The binder, a 70-residue, three-helix miniprotein, covered a largely helical surface of a general odorant-binding protein 2-like from Papilio. Its first helix lay against the target's C-terminal helix, while its third reached across to neighbouring helices and loops. All structures and binding effects here were predicted by computer, not measured in a laboratory.

Target: MDMGLLHWCLSCALAGLALTAAPAAATAEIMSHVTAHFGQTLEECREESGLTMDMMEAFAHYWSEDFGKATVQREFGCALICMSHKFSLLQDDVRLHHLNMDDYIRSFPNGELLSTKMVSMIHECERQYDSVEDDCDRIVDVSLCFRSAAQREGIAPNLAMVEAALEQYT

Starting binder: EEEKKAIKKVKKKLKKFIRILEEGKSNTPEFEKDMDELFSFLRSSKELSSSNKFLFLFYLNILEFFYKKQ

The predicted pose of the binder on its target:
């Protein structure tokens, strides 16, 4: 086997791995910044939404393996609507405002790497649950759908995400 | 003020836990006890706002997930 060919094959494999790993790592970092910033509006929205301290504690488990429909309440969806309104992320019909969401994600360092993908993933989840009439219940379903999609895409939170979020916490 | 001091304390503890998990040194009774103590502090804290309690509990639950995977 020619040494030059082996070197070329190894270089291509490393380049391919780097491209795959880089989008995933950058995405997790962006998710940490978005989560930290978005979550800071929770205090303003919790009482208005009827969200109790017990419900807030359940929500803190959002990314855990056993989090799902049985562990969340309608008030969680109502809180997400209130929080999303703080950044104008929803249209009048309580569906994602695509341009505003894109702008919001892009406002974070390297956010352009994730913005189109996140907007697309949320939109697909909205299509799936479009028949759910209650806005709060629908947002719960959309959020859980997005969580599952993010886990499948490898952009769910990791230790590096938490470390990055802590460094930006004031 | 009391909240800023509590925030610095929690951030320091969380960073320490991350380091321990990254180094693979979390398999000790002391680590599990230290994590349980932070959970208890966060749940009962009067110094932290509800938003800060939520965010720190959120981060601590992610760390617990990785602890259980080790």
């Amino acid at each position: 086997m020619d040494m030059g060919l082996l070197h070329w094959c190894l270089s291509c494999a490393l380049a391919g791995l780097a491209l795959t790993a880089a989008p995933a790592a950058a995405t997790a970092e962006i998710m940490s910044h978005v989560t930290a910033h978005f979550g800071q509006t929770l205090e303003e929205c919790r009482e208005e939404s009827g969200l109790t301290m017990d419900m807030m504690e359940a929500f803190a488990h959002y990314w855990s393996e056993d989090f799902g429909k049985a562990t969340v309440q309608r008030e969680f969806g109502c809180a997400l609507i209130c929080m999303s309104h703080k950044f104008s992320l929803l249209q009048d019909d309580v569906r994602l405002h695509h341009l505003n969401m894109d702008d919001y994600i892009r406002s974070f360092p390297n956010g352009e790497l994730l913005s189109t993908k996140m907007v697309s993933m949320i939109h697909e989840c909205e299509r799936q649950y479009d028949s759910v009439e209650d806005d709060c219940d629908r947002i719960v379903d959309v959020s859980l759908c997005f969580r599952s999609a993010a886990q499948r895409e490898g952009i769910a939170p990791n230790l590096a995400m938490v470390e990055a979020a802590l460094e930006q916490y004031t | 003020e009391e909240e800023k001091k509590a925030i610095k304390k929690v951030k320091k503890k969380l960073k320490k836990f991350i380091r321990i998990l990254e180094e693979g040194k979390s398999n000790t009774p002391e680590f599990e006890k230290d994590m349980d103590e932070l959970f208890s502090f966060l749940r009962s804290s009067k110094e932290l706002s509800s938003s800060n309690k939520f965010l720190f509990l959120f981060y601590l639950n992610i760390l617990e997930f990785f602890y259980k995977k080790q």

Each step mutated the current lead, initially the starting binder, and was compared with it. Mutated residues belong to the binder, and the partners they touch to the target.

## Step 1: positions 7, 11, 55, 58

I7->M + K11->Q + L55->I + F58->M altered three residues touching target Y169, and F58, which lay against T35, A60 and W63. The prediction flagged this variant as probably indistinguishable from the lead, which stayed. I55 and M58 barely reached the target, suggesting that the original contacts were dispensable or compensated.

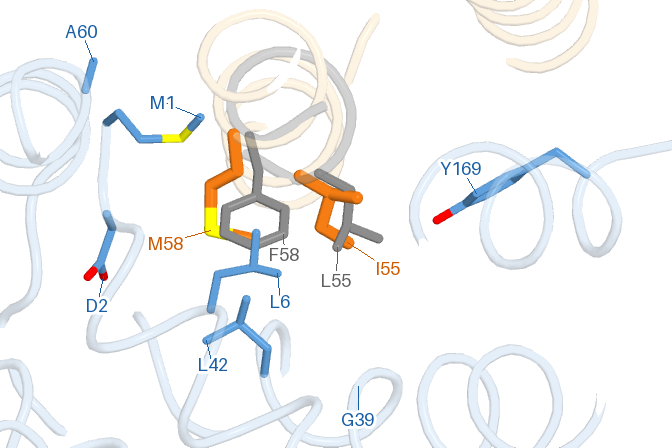
F58->M and L55->I near target L6, A60 and Y169, with old side chains gray, new ones orange and target residues blue. In every panel, a dashed line is a polar contact in that particular model; the text goes by what most predictions agree on, which may be fewer bonds.

## Step 2: positions 63, 65, 66

In L63->I + F65->I + F66->M, L63 had grazed target L159 and V162, F65 had touched E65, and F66 had met N158 and L159. Binding was evaluated computationally and improved greatly, making this the current lead. I65 settled against target W63 and S64, M66 kept its predecessor's partners, and binder I62 gained N158. Slimmer side chains may have seated the helix end better.

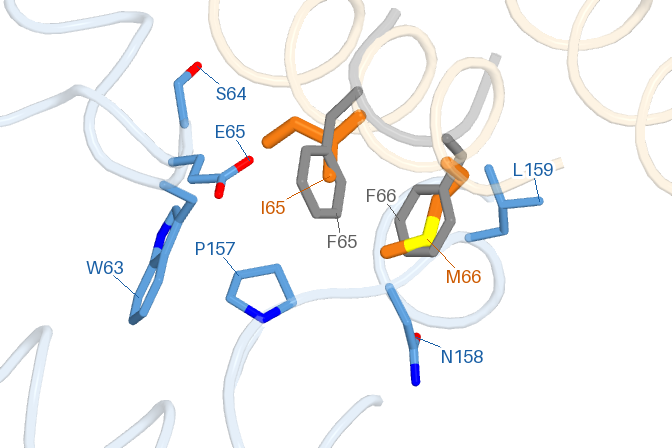
F66->M and F65->I beside target W63, S64, N158 and L159.

## Step 3: positions 15, 53, 59, 65

K15->E + K53->P + Y59->G + I65->T replaced a salt bridge to target E167, a glancing contact with M53, and packing against V162, A165, L166, W63 and S64. The variant's affinity was estimated to be far lower than the lead's. No reliable complex emerged. Charge reversal, lost packing and helix destabilization by proline and glycine were all plausible causes.

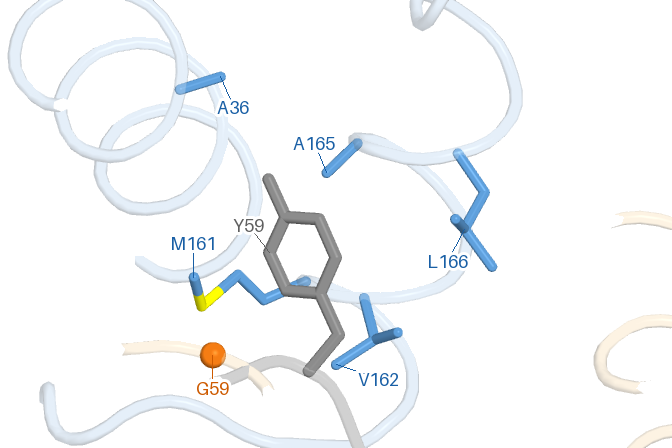
Y59->G, overlaid on the earlier pose, near target V162, A165 and L166.

## Step 4: positions 22, 43, 53, 66

E22->N + R43->N + K53->I + M66->L changed an acid near target E163, a salt bridge to E57, and residues touching M53, N158 and L159. Should the binder carry these, its affinity was predicted to fall sharply. N43 offered E57 only an uncharged hydrogen bond, and binder I62 lost N158, perhaps outweighing any relief from repulsion at 22.

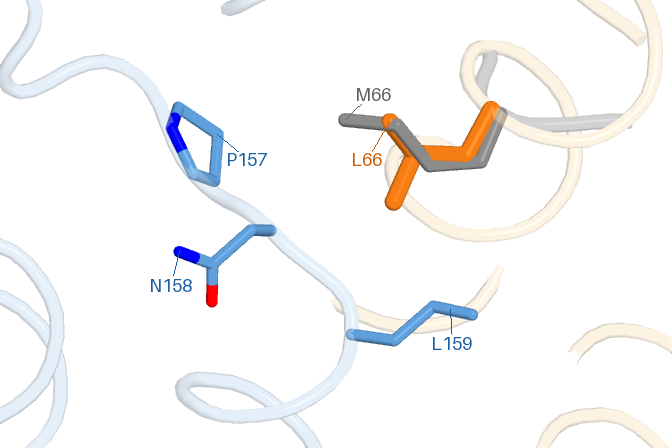
M66->L beside target P157, N158 and L159.

## Step 5: positions 37, 50

In E37->D + S50->P, E37 had no stable partner, and S50 had brushed target E43, R46 and M56. Modelling flagged binding as probably unchanged, so the lead stayed. P50 packed against target R46 and M53, and binder S51 hydrogen-bonded to E43, evidently without net benefit.

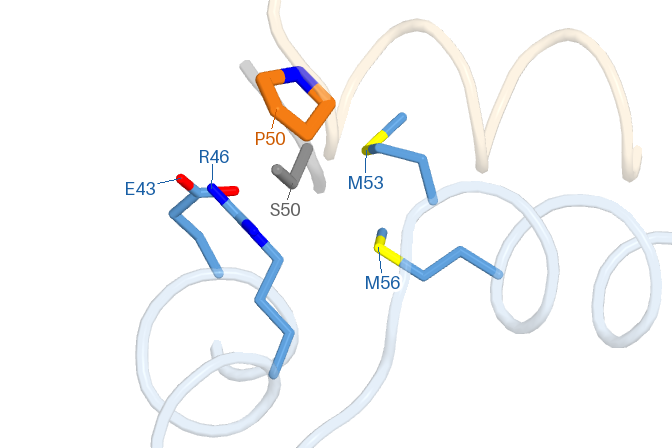
S50->P near target E43, R46, M53 and M56.

## Step 6: positions 11, 50

K11->V + S50->P paired the same proline with replacement of a lysine that touched target L166 and Y169 and hydrogen-bonded to the latter's backbone. In the computed evaluation this helped binding, giving a new lead. V11 kept both packing partners, and P50 met target E43. Step 5 made valine, a compact match for that greasy patch, the likelier contributor, though it was never tested alone.

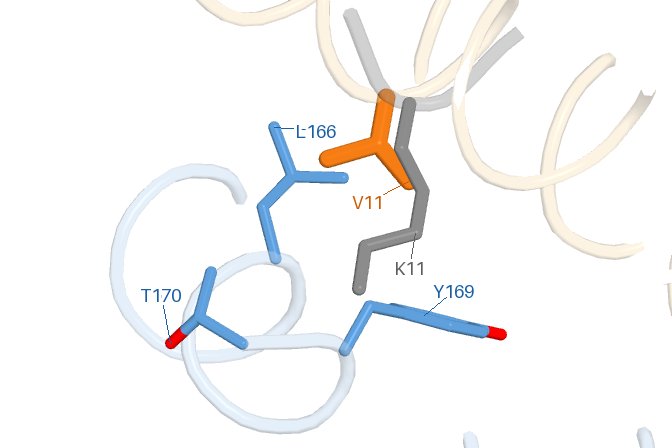
K11->V beside target L166, Y169 and T170.

## Step 7: positions 35, 39, 58

M35->V + F39->R + F58->L changed two residues without lasting target contacts, and a ring touching T35, A60, W63 and M161. Affinity was estimated to be close to that of the lead, which was retained. L58 kept only A60, while binder N52 and N61 found hydrogen bonds to Q40 and the A60 backbone, possibly compensating.

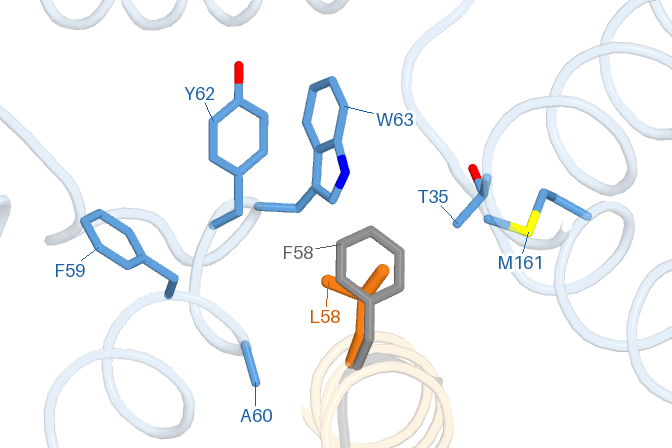
F58->L among target T35, A60, W63 and M161.

## Step 8: positions 7, 22, 50

I7->V + E22->Q + P50->Q affected residues beside target Y169, E163 and E43, respectively. With these, affinity was expected to fall. Q22 hydrogen-bonded to E163 and Q50 moved to M53, but binder F54 and L55 lost target G39 and T35. Removing proline may have shifted the start of the third helix.

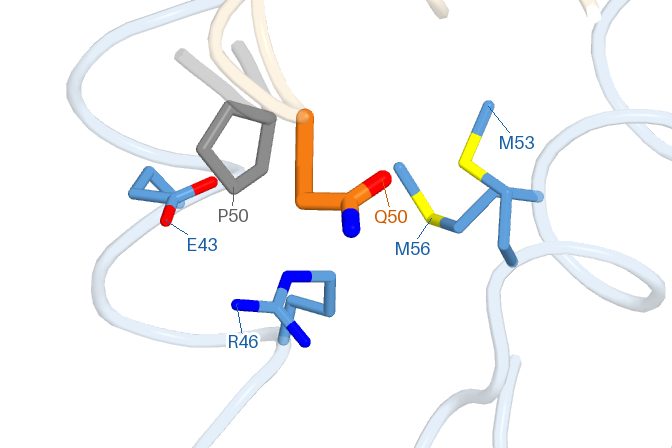
P50->Q near target E43, R46 and M53.

## Step 9: positions 56, 61, 65

In F56->L + N61->I + I65->F, F56 had leaned on target Y169, N61 had hydrogen-bonded to H61 and S64, and I65 had touched W63 and S64. The prediction flagged much looser binding. L56 lost Y169, I61 could pack but not hydrogen-bond through its side chain, and F65 missed W63. Each loss could have contributed.

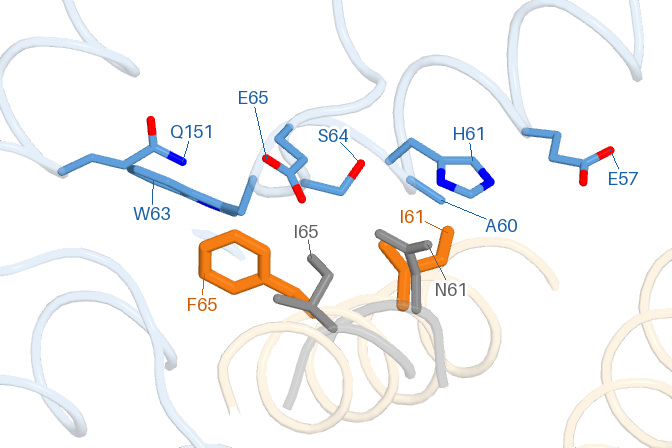
N61->I and I65->F near target H61, W63 and S64.

## Step 10: positions 7, 11, 43, 55

I7->M + V11->L + R43->Q + L55->I replaced residues contacting target Y169, L166, E57, T35 and G39. Evaluated in the model, the set hurt binding. Q43 hydrogen-bonded to E57, but L11 lost L166 and I55 merely brushed Y169. Since M7 and I55 had been tolerated in step 1, suspicion leaned toward positions 11 and 43, although the lead had since changed.

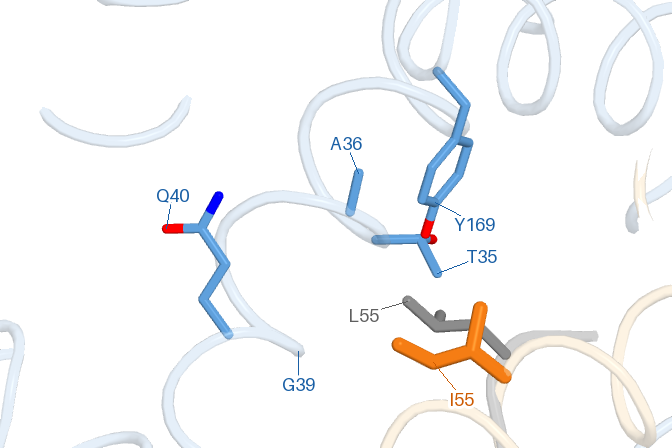
L55->I near target T35, G39 and Y169.

## Step 11: positions 39, 40, 58, 69

F39->R + S40->N + F58->L + K69->L changed three residues lacking steady partners, and again the ring against target T35, A60, W63 and M161. Estimated affinity was higher than the lead's, and this variant took over. L58 touched only A60, binder F54 gained M56, and N61 bonded to the A60 backbone. The contacts did not explain the difference from step 7, since neither N40 nor L69 engaged the target.

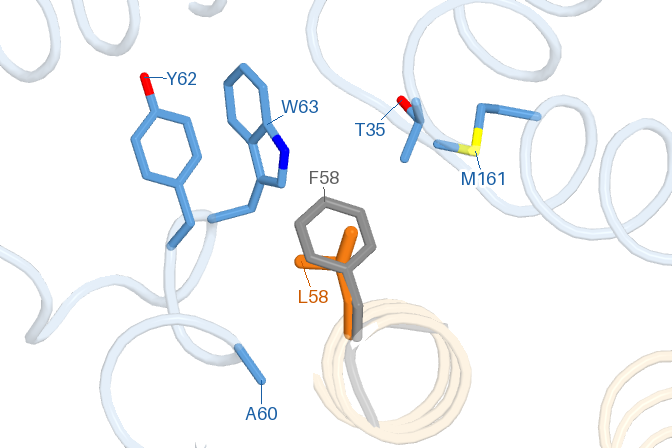
F58->L near target T35, A60 and W63.

## Step 12: positions 21, 55

In L21->I + L55->M, L21 had rested on target L159, and L55 against T35, A36, G39 and Q40. Should the binder carry both, its affinity was predicted to drop. I21 kept L159, but M55 barely engaged, and binder S51 lost backbone hydrogen bonds to G39 and Q40. Leucine's shape probably suited this helix face better.

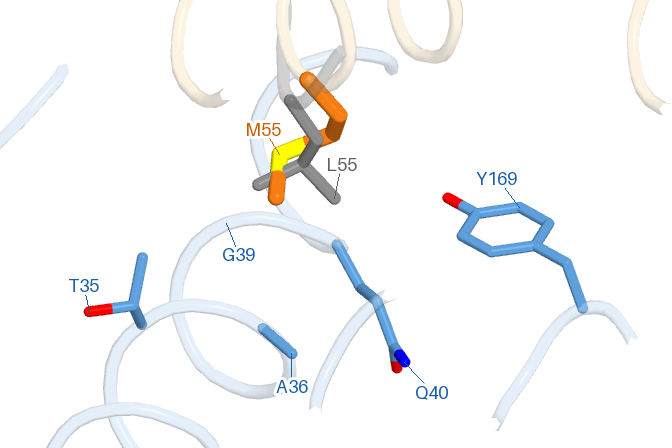
L55->M beside target T35, A36, G39 and Q40.

## Step 13: positions 58, 61

L58->H + N61->D altered a contact with target A60 and an amide bonded to its backbone. Modelling flagged the pair as probably far looser than the lead. H58 took over that bond and D61 bonded to target H61, while binder S51 lost G39 and Q40. Partly burying a polar ring and a charge may have cost more than the bonds repaid.

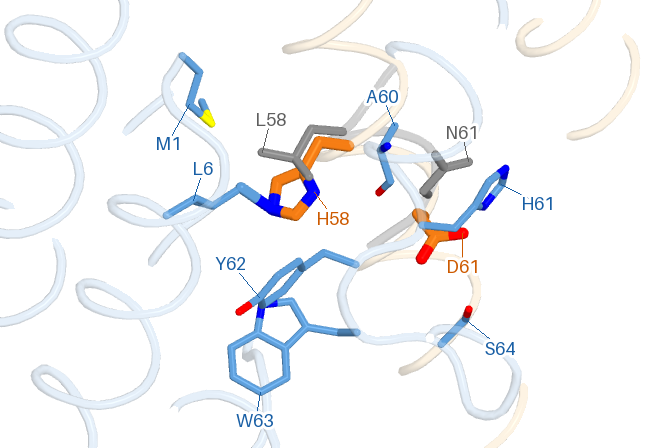
L58->H and N61->D near target A60, H61 and W63.

## Step 14: positions 14, 15, 22, 57

In L14->Q + K15->P + E22->L + L57->Y, L14 and K15 had covered target L166, K15 had paired with E167, E22 had neighboured E163, and L57 had grazed E57 and A60. Computed binding suffered badly. Y57 packed against target E57, but the other three made no steady contact, and binder V11 and I18 lost partners too. Proline probably disrupted the first helix.

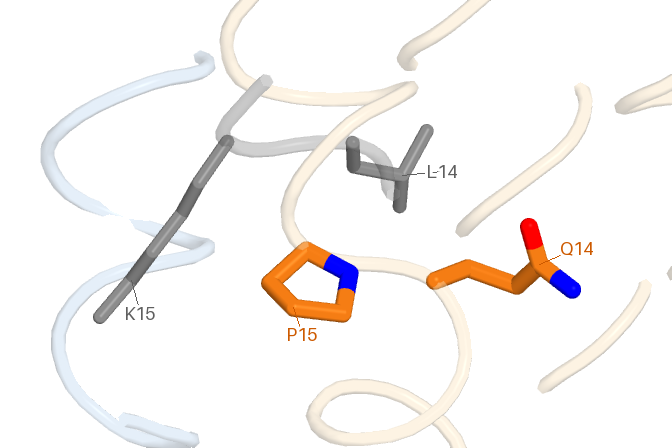
K15->P and L14->Q, with the old binder overlaid on the new pose and no target residue near enough to draw.

## Step 15: positions 7, 58, 59, 61

I7->L + L58->Y + Y59->I + N61->L replaced residues touching target Y169, A60, V162, A165 and H61. Affinity was estimated to be far below the lead's. No dependable pose was found, leaving the cause uncertain, though losing both the ring at 59 and the amide at 61 was a plausible one.

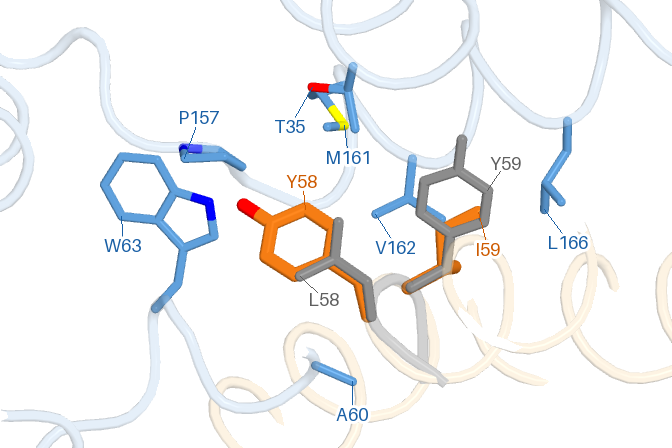
L58->Y and Y59->I, overlaid on the earlier pose, near target A60, W63 and V162.

## Step 16: positions 15, 18, 58

K15->V + I18->K + L58->V changed the partner of target L166 and E167, a residue against V162 and E163, and the A60 contact. With these, affinity was expected to fall steeply. V58 kept A60, but V15 barely reached L166, and K18 left V162 while pairing with E163. The new salt bridge apparently could not replace the old one and the lost packing.

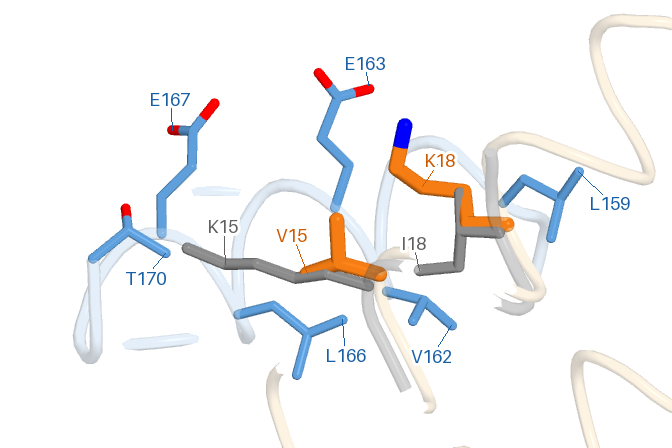
I18->K and K15->V along target V162, E163, L166 and E167.

## Step 17: positions 15, 54, 56, 59

K15->N + F54->Y + F56->L + Y59->F altered the E167 salt bridge and three rings: F54 against target L42, M56, F59 and A60, F56 against Y169, and Y59 against V162 and A165. The prediction flagged far looser binding. Binder F59 gained L166, but the salt bridge vanished, L56 lost Y169, and Y54 lost L42 and M56, perhaps because its hydroxyl suited that nonpolar hollow poorly.

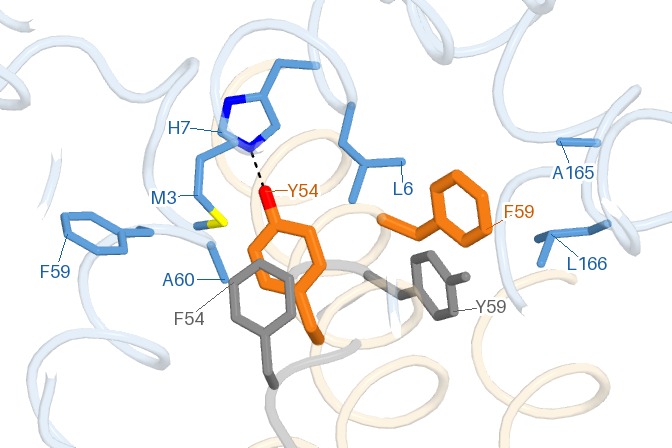
F54->Y and Y59->F near target F59, A60, A165 and L166.

## Step 18: positions 18, 59

In I18->P + Y59->F, both old residues had touched target V162, with I18 also meeting E163 and Y59 meeting A165. In the computed evaluation the pair hurt binding. P18 traded V162 for L159, while binder F59 added L166. A proline within the helix was the likelier problem, though it was not isolated.

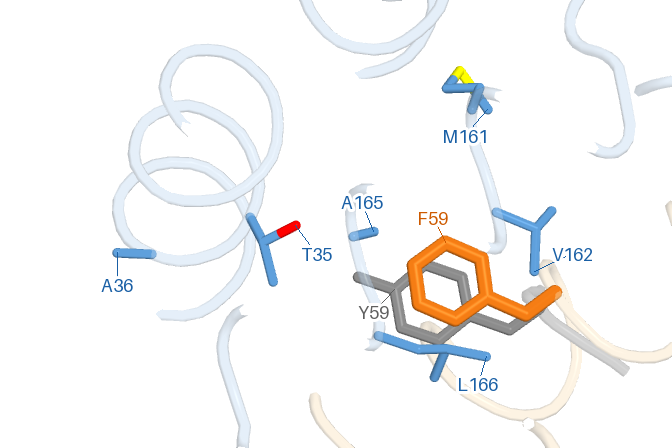
Y59->F beside target V162, A165 and L166.

## What the predictions favored

The best design came from step 11 and included the mutations of steps 2 and 6. It was predicted to bind far better than the start, with a confidently modelled interface.

Final binder: EEEKKAIKKVVKKLKKFIRILEEGKSNTPEFEKDMDELRNFLRSSKELSPSNKFLFLLYLNIIEIMYKLQ

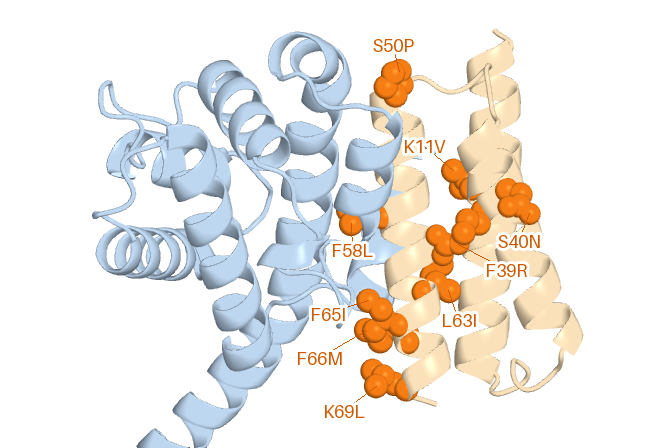
The final complex, with the target pale blue, the binder pale orange and side chains differing from the start as orange spheres.

The predictions favored a hydrophobic stripe along the target's L159, V162, L166 and Y169, supplied by binder I7, V11, L14, I18 and L21 and the rings of F56 and Y59. Binder F54 filled the hollow at target L42, M56, F59 and A60, with L55 against T35 through Q40. Near the target's loops, moderately sized nonpolar residues served well: L58, I62, I65 and M66.

At the edges, the favored design kept positive K15 and R43 opposite target E167 and E57, and small polar S51, N52 and N61 for hydrogen bonds. Proline suited position 50, at a helix start, but appeared only in losing variants at 15, 18 and 53. Losing K15, F56 or N61, or putting polar residues into the stripe at 14 or 18, also accompanied weaker predicted binding. Because mutations always came in groups, these preferences remained inferences.